Designing a nanobody against a DUF1904 family protein

The target is a DUF1904 family protein from Odoribacteraceae, or possibly one domain of it.

Target sequence: MPFFKFHFVEASRMAGVSRRMADRLQETIGCPREHIVFELIHSSVVEDVTIKSGNDWPYVEVDYFERPPEVQHEVAKVIYECLMAAGYQNSDVYFRYLTPENYYENGACLK

Starting nanobody: QVQLVESGGGLVQAGGSLRLSCAASGFRYDPERMAWYRQAPGKEREWVAAITAVTGSTKYADSVKGRFTISRDNAKNTVYLQMNSLKPEDTAVYYCYVGSMYQYWGQGTQVTVSA

Here is the predicted structure of the unmutated complex.
């Protein structure tokens, strides 16, 4: 149940690397393949009087249940390498940890 | 509740072998990743070996490749670590880890390798 949210990543570029990224993330995390879903977040950036609908520096939010450090390092590496392969020389990845007491599935707390 | 019960640790001479077992029970969700970690006195806990439940893929730390083998018995929810060609630097408390929606750690089993 990891949630991968890609900001400022073009859809065609993401599609081009999505299978490789999903395969490597499944190998690293060990979750079922259907749990690995990539969401593209589309937004505009207001910079002075200019409105931008894209960015050359994507950032990725990973919301998942905490894993050991060596697993997390590899997740971050996989995302970076795949985004480089998609043509993004720079990217940021950050993690937020879900907790069972704060997670509800079909209205039921996991805890 | 979830229980991880390690066994198979002990004292062994360098060059010898040990087999660690970790019996896991009480999971609400299927395990995703099972692993062994170790901690020597005065050092941080380090990863040793892992197996993924879905793919069966195994990975090893460089320091143990070719000497240690991780395996799983799905029917008994048991993970094993076969340790061959043991060295004094393998001396540590070995911890079983099971990752599902939660992280679970065993209490550890001592492995001591004498010269």
């Amino acid at each position: 149940m990891p949630f991968f949210k890609f900001h400022f990543v073009e859809a065609s570029r993401m599609a081009g690397v999505s299978r490789r990224m999903a395969d490597r993330l499944q190998e690293t995390i060990g979750c079922p393949r259907e749990h690995i879903v990539f969401e593209l977040i589309h937004s505009s950036v207001v910079e002075d009087v200019t409105i931008k609908s894209g960015n050359d520096w994507p950032y990725v939010e990973v919301d998942y249940f905490e894993r050991p450090p060596e697993v997390q390092h590899e997740v971050a590496k996989v995302i970076y390498e795949c985004l480089m392969a998609a043509g993004y020389q720079n990217s940021d990845v950050y993690f937020r940890y879900l907790t069972p007491e704060n997670y509800y599935e079909n209205g039921a707390c996991l805890k | 509740q979830v229980q991880l019960v390690e066994s198979g640790g002990g004292l062994v001479q360098a060059g010898g072998s040990l087999r660690l077992s970790c019996a896991a029970s009480g999971f609400r969700y299927d395990p995703e990743r099972m692993a062994w970690y170790r901690q020597a006195p005065g050092k941080e806990r380090e990863w040793v070996a892992a197996i993924t439940a879905v793919t069966g893929s195994t990975k090893y730390a460089d320091s143990v490749k070719g000497r240690f083998t991780i395996s799983r018995d799905n029917a008994k929810n048991t993970v094993y670590l076969q340790m061959n060609s043991l060295k004094p630097e393998d001396t540590a408390v070995y911890y079983c880890y099971v990752g599902s929606m939660y992280q679970y750690w065993g209490q550890g089993t001592q492995v001591t390798v004498s010269a």

The site spans helix and loop residues around target positions 26 to 32 and 65 to 71, along with P100, E101 and the C-terminal tail. Numbering runs sequentially along each chain, with no antibody scheme. All structures and binding effects here are model predictions, not experimental findings. Edits are made to the baseline, the best nanobody so far, and residues belong to the nanobody unless marked as the target's.

1. Y97 in CDR3 rests against target P68. What does Y to V at position 97 do to predicted affinity? It lowers it sharply, and the model cannot place the binder reliably. Valine is probably too short to replace an aromatic ring lying against proline.

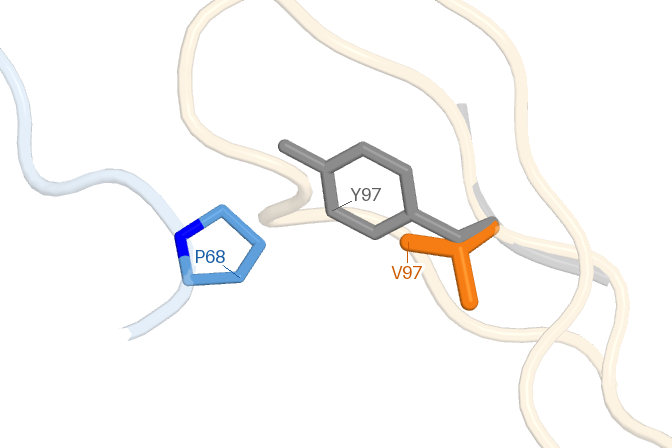
Y to V at position 97 near target P68, overlaid on the baseline pose, with the old side chain gray, the new one orange and target residues blue. These views use one predicted model apiece and draw its polar contacts as dashes; the text counts only contacts that most of the models share.

2. Y29 in CDR1 only grazes target L110. Does Y to R at position 29 bring stronger predicted binding? No, it roughly matches the baseline, which stays. Arginine forms a salt bridge with target E105, but an exposed ion pair may gain little over contact with water.

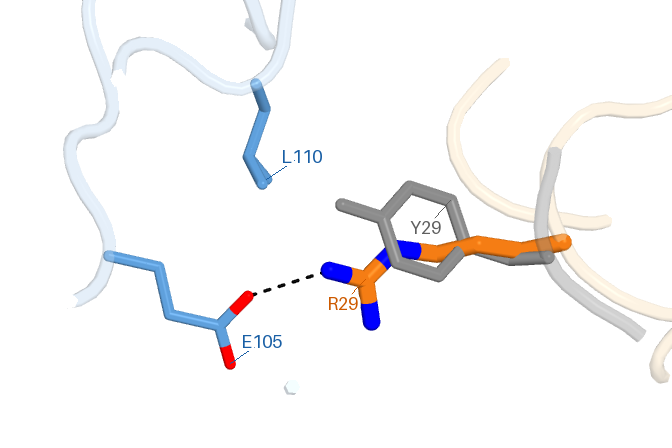
Y to R at position 29, with target E105 and L110.

3. E32 in CDR1 lies against target G30 and C31 and forms a salt bridge with target R67, while Y97 meets target P68. Would E to V at position 32, with Y to F at position 97, make the binder better? Probably not; it looks far worse, with no dependable binding arrangement. Losing the charge is a plausible cause, though the missing tyrosine hydroxyl could also matter.

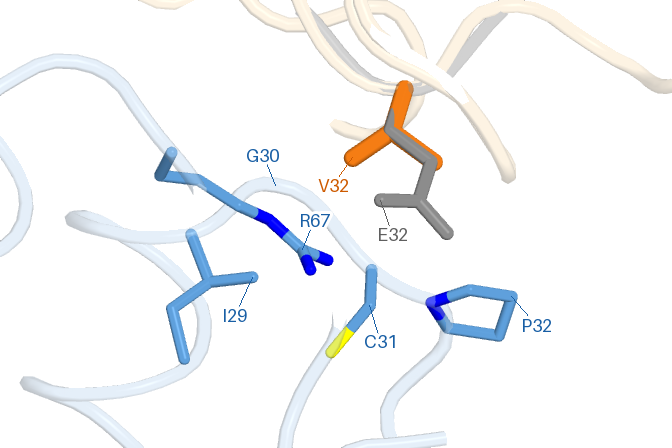
E to V at position 32, overlaid on the baseline pose, with target G30, C31 and R67.

4. Y29 has just its light touch on target L110. Would Y to M at position 29 give a stronger or a weaker candidate? Weaker, the model suggests, and its placement is uncertain. So faint a contact does not explain the loss, although methionine lacks the polar tip that tyrosine and arginine share.

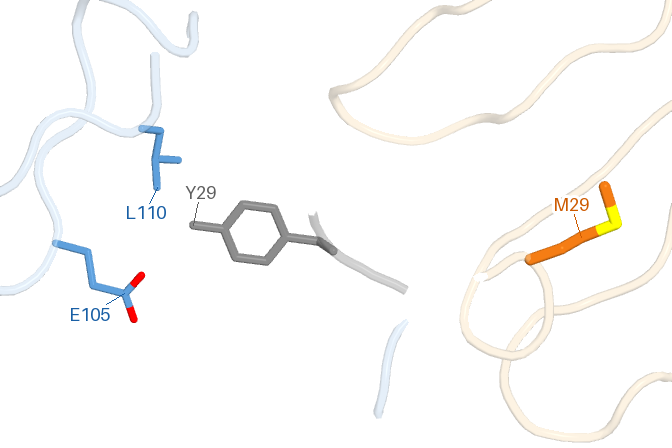
Y to M at position 29, overlaid on the baseline pose, with target E105 and L110.

5. R33 in CDR1 forms a salt bridge with target E70 and touches target V71. Would R to Y at position 33 strengthen the grip? Yes, predicted binding improves greatly, and this becomes the baseline. Tyrosine lies against target R67 and V71, while R28 and Y29 gain hydrogen bonds to the backbone of target K111 and L110, respectively. The ring likely suits this surface better than a positive charge beside target R67.

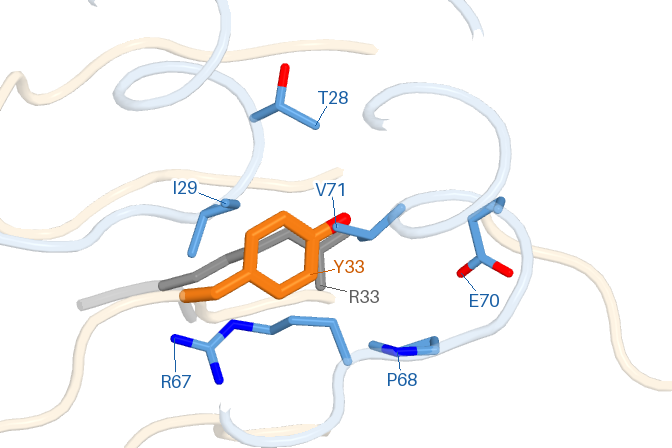
R to Y at position 33, with target R67, E70 and V71.

6. T52 in CDR2 touches target G30. What does T to I at position 52 do to predicted affinity? It raises it, and the edit is kept. Isoleucine reaches target E27 as well as G30, and both T55 and S57 now hydrogen-bond to that glutamate. The larger nonpolar side chain may fill space and help seat the loop.

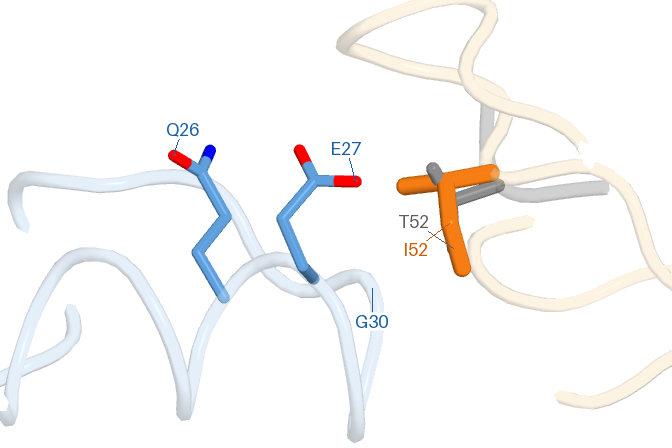
T to I at position 52, with target E27 and G30.

7. T55 in CDR2 touches target Q26 and E27, hydrogen-bonding to the latter. Y102 in CDR3 touches target P100 and E101, also hydrogen-bonding to the glutamate. Do T to G at position 55 and Y to F at position 102 bring stronger binding? No, predicted binding weakens greatly. Glycine makes no lasting contact, and phenylalanine keeps only target P100. A new hydrogen bond from Q103 to the backbone of target E66 does not compensate. Either lost hydroxyl could be responsible.

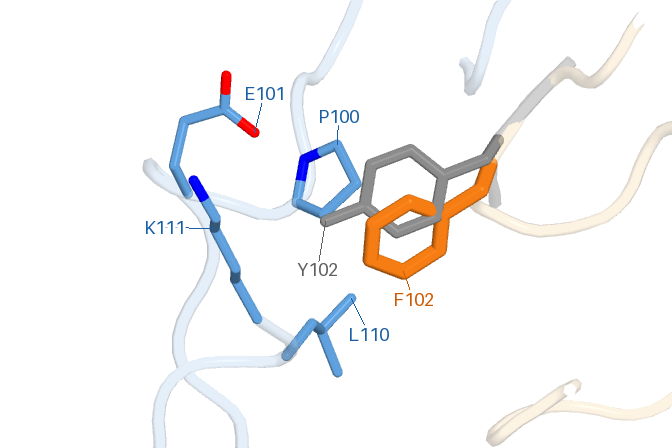
Y to F at position 102, with target P100 and E101.

8. I52 sits against target E27 and G30. Would I to E at position 52 make the binder better? Probably not; it looks far worse, and the model finds no convincing complex. A carboxylate here would likely be partly buried and repelled by target E27.

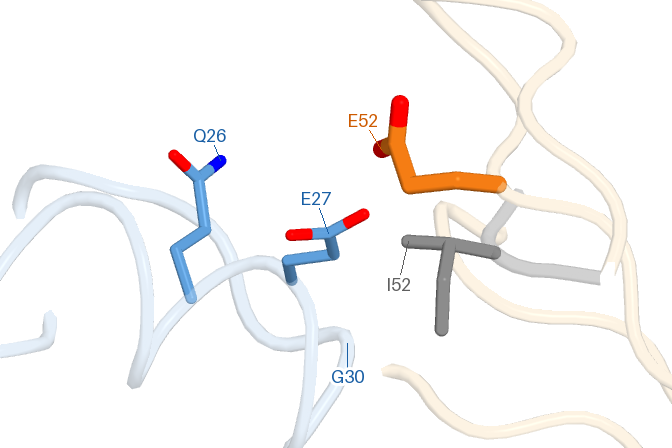
I to E at position 52, with target E27 and G30.

9. Y33 contacts target R67 and V71, and Q103 in CDR3 contacts target E66 and R67. Would Y to W at position 33, with Q to L at position 103, give a stronger or a weaker candidate? Much weaker, by prediction, with no trustworthy docking. Tryptophan may be too bulky, or leucine may suit its charged neighbours poorly; the pair cannot tell us which.

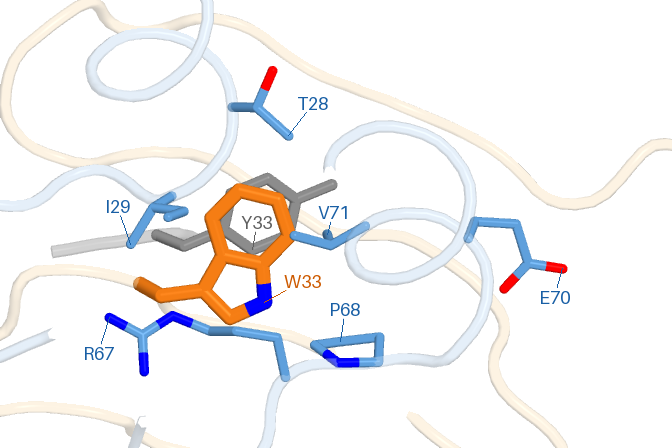
Y to W at position 33, with target R67, E70 and V71.

10. In CDR2, S57 hydrogen-bonds to target E27, which K59 only brushes. Would S to N at position 57 and K to N at position 59 strengthen the grip? No, the predicted grip weakens. N57 keeps the hydrogen bond and leans on the glutamate, while N59 loses touch with the target. Removing a positive charge near an acid may be the cost, but neither edit is tested alone.

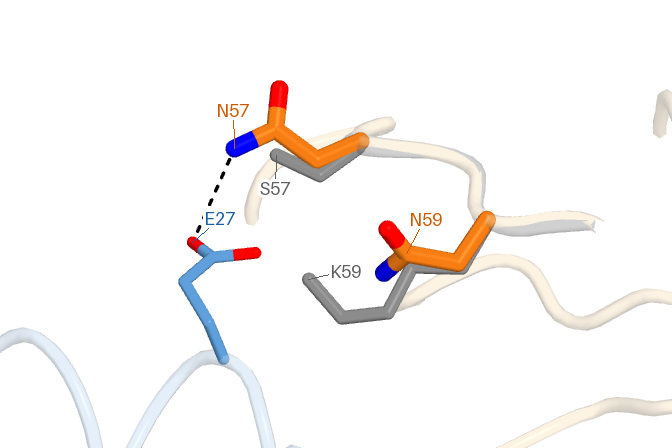
S to N at position 57 and K to N at position 59, with target E27.

11. Y97 covers target P68, and Q103 lies along target E66 and R67. What do Y to G at position 97 and Q to I at position 103 do to predicted affinity? They lower it sharply. Glycine holds nothing, isoleucine retains only target R67, and the binder moves, with R28 and Y29 trading hydrogen bonds to the tail for ones to target E105. Loss of the ring fits the earlier valine result, though isoleucine may contribute.

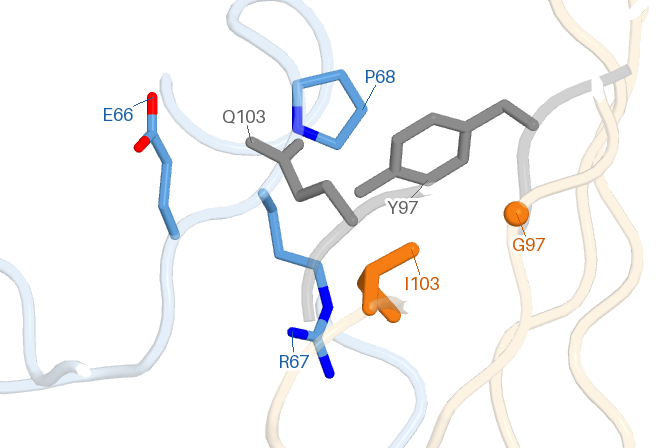
Y to G at position 97 and Q to I at position 103, with target E66, R67 and P68.

12. T55 and S57 both hydrogen-bond to target E27, and T55 also touches target Q26. Do T to I at position 55 and S to R at position 57 bring stronger binding? No, predicted binding weakens. Both new residues touch target E27, and arginine forms a salt bridge with it. That apparently cannot replace the small hydroxyl donors.

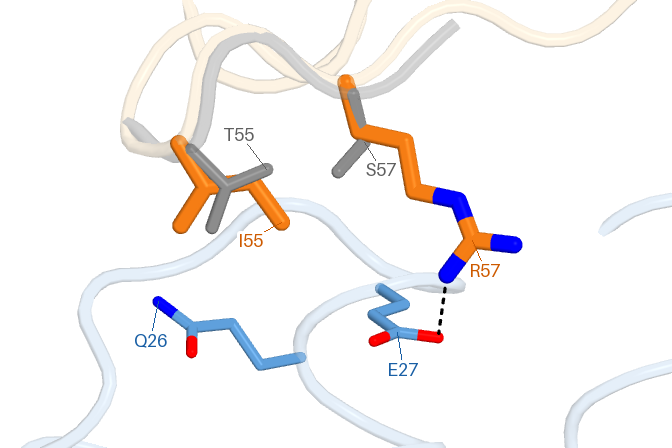
T to I at position 55 and S to R at position 57, with target Q26 and E27.

13. Q103 runs alongside target E66 and R67. Would Q to N at position 103 make the binder better? Probably not; it looks worse. Asparagine touches target E66 and hydrogen-bonds to its backbone, but no longer meets target R67. Glutamine's extra length seems useful for spanning both.

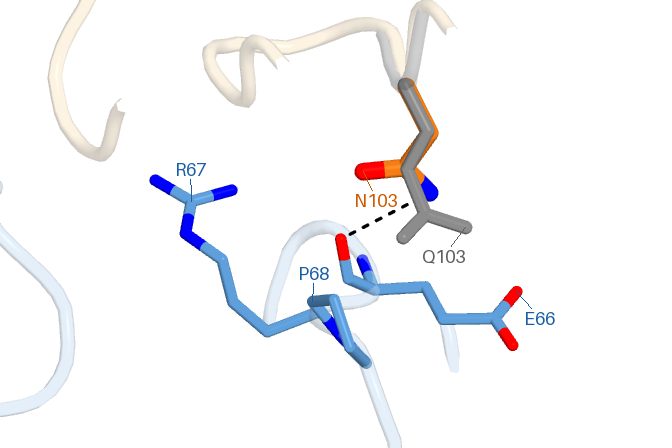
Q to N at position 103, with target E66, R67 and P68.

14. E32 touches target G30 and C31 and pairs with target R67, while M101 in CDR3 contacts target F65 and L110. Would E to Y at position 32, with M to Y at position 101, give a stronger or a weaker candidate? Far weaker, the model suggests. The tyrosines keep the nonpolar contacts and Y32 adds target P32, but the salt bridge disappears and Y33 parts from target R67. The lost charge is again a suspect, though bulk at 101 may also hurt.

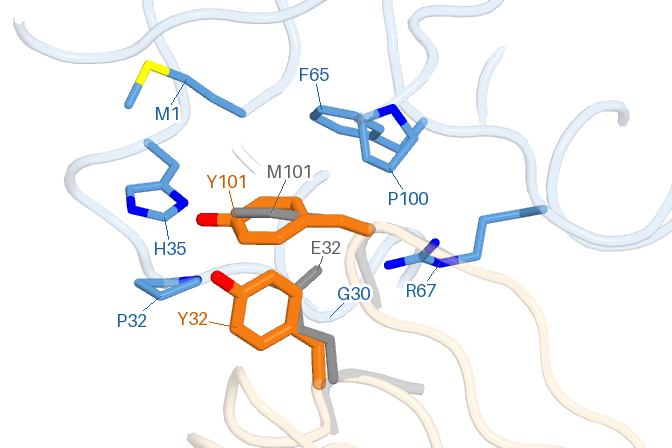
E to Y at position 32 and M to Y at position 101, with target G30, P32, F65 and R67.

15. Y29 now rests on target L110 and hydrogen-bonds to its backbone, while T55 touches target Q26 and hydrogen-bonds to target E27. Would Y to F at position 29 and T to I at position 55 strengthen the grip? No, the predicted grip is much weaker. The new residues still touch target L110 and E27, respectively, but both hydrogen bonds vanish. Shape alone seems insufficient at one or both positions.

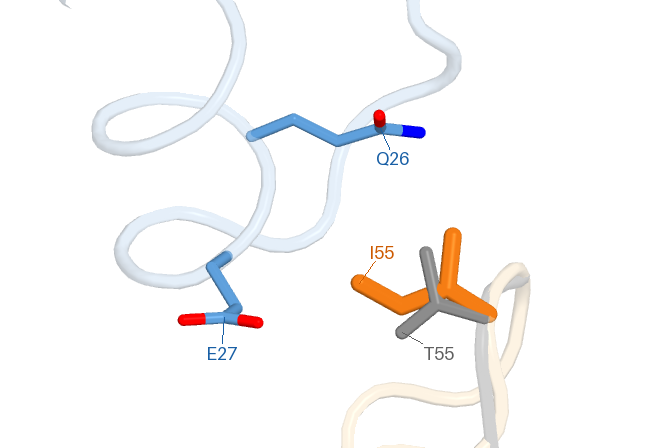
T to I at position 55, with target Q26 and E27.

16. V54 in CDR2 skims target Q26 and G30, and S100 in CDR3 hydrogen-bonds through its backbone to target R67. What do V to P at position 54 and S to N at position 100 do to predicted affinity? They raise it, and both enter the baseline. Proline settles against target G30, and asparagine preserves the backbone bond. Proline may stiffen the loop helpfully, but the credit cannot be divided.

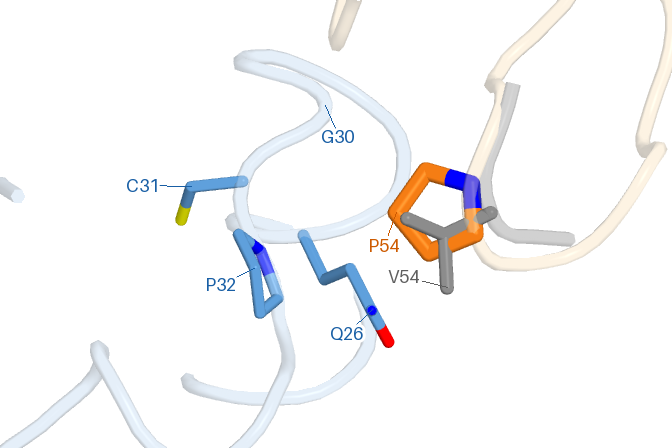
V to P at position 54, with target Q26 and G30.

17. R28 in CDR1 hydrogen-bonds to the backbone of target L110 and K111. Does R to F at position 28 bring stronger predicted binding? No, it is about level with the baseline, which stays. Phenylalanine makes no persistent contact, suggesting that arginine's bonds to this possibly mobile tail add little.

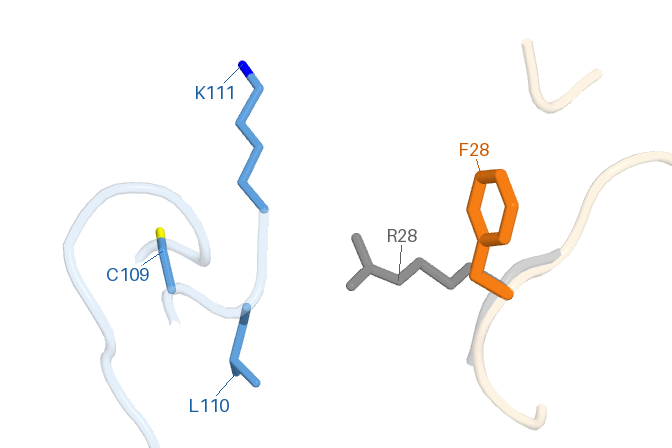
R to F at position 28, with target C109, L110 and K111.

The best design is candidate 16, carrying R to Y at position 33, T to I at position 52, V to P at position 54 and S to N at position 100. It is predicted to bind far better than the starting nanobody, with a confidently modelled interface.

Final nanobody: QVQLVESGGGLVQAGGSLRLSCAASGFRYDPEYMAWYRQAPGKEREWVAAIIAPTGSTKYADSVKGRFTISRDNAKNTVYLQMNSLKPEDTAVYYCYVGNMYQYWGQGTQVTVSA

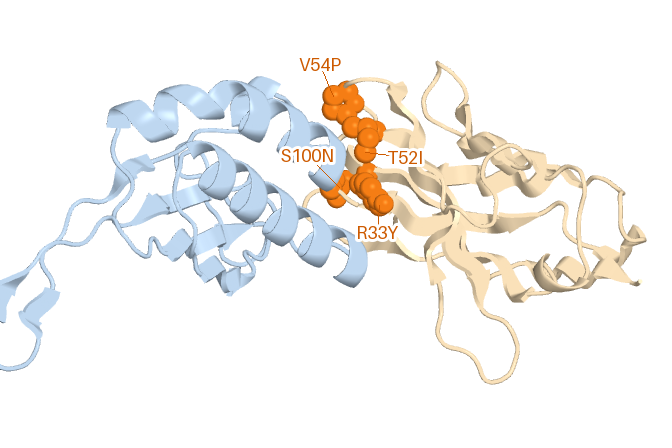
The final complex, with the target pale blue, the binder pale orange and side chains that differ from the start as orange spheres.

Around target R67, P68 and V71, the predictions favor tyrosines at 33 and 97, glutamate at 32 for the salt bridge, and a long polar glutamine at 103. Framework Y37 and W47 meet target E70 in both the starting and final designs, but are untested. Around target E27 and G30, the predictions favor nonpolar isoleucine at 52 and, on evidence from paired edits only, proline at 54, small hydroxyl donors at 55 and 57, and lysine at 59. Paired edits likewise support asparagine at 100, methionine at 101 by target F65, and tyrosine at 102 by target P100. Near the tail, position 29 seems to prefer a polar tip, while 28 tolerates phenylalanine.

The predictions argue against shrinking 97 or 103, putting an acid at 52, or stripping polar groups from the interface. A new salt bridge is no guarantee of progress: the largest predicted gain comes from giving one up for a well-placed aromatic ring.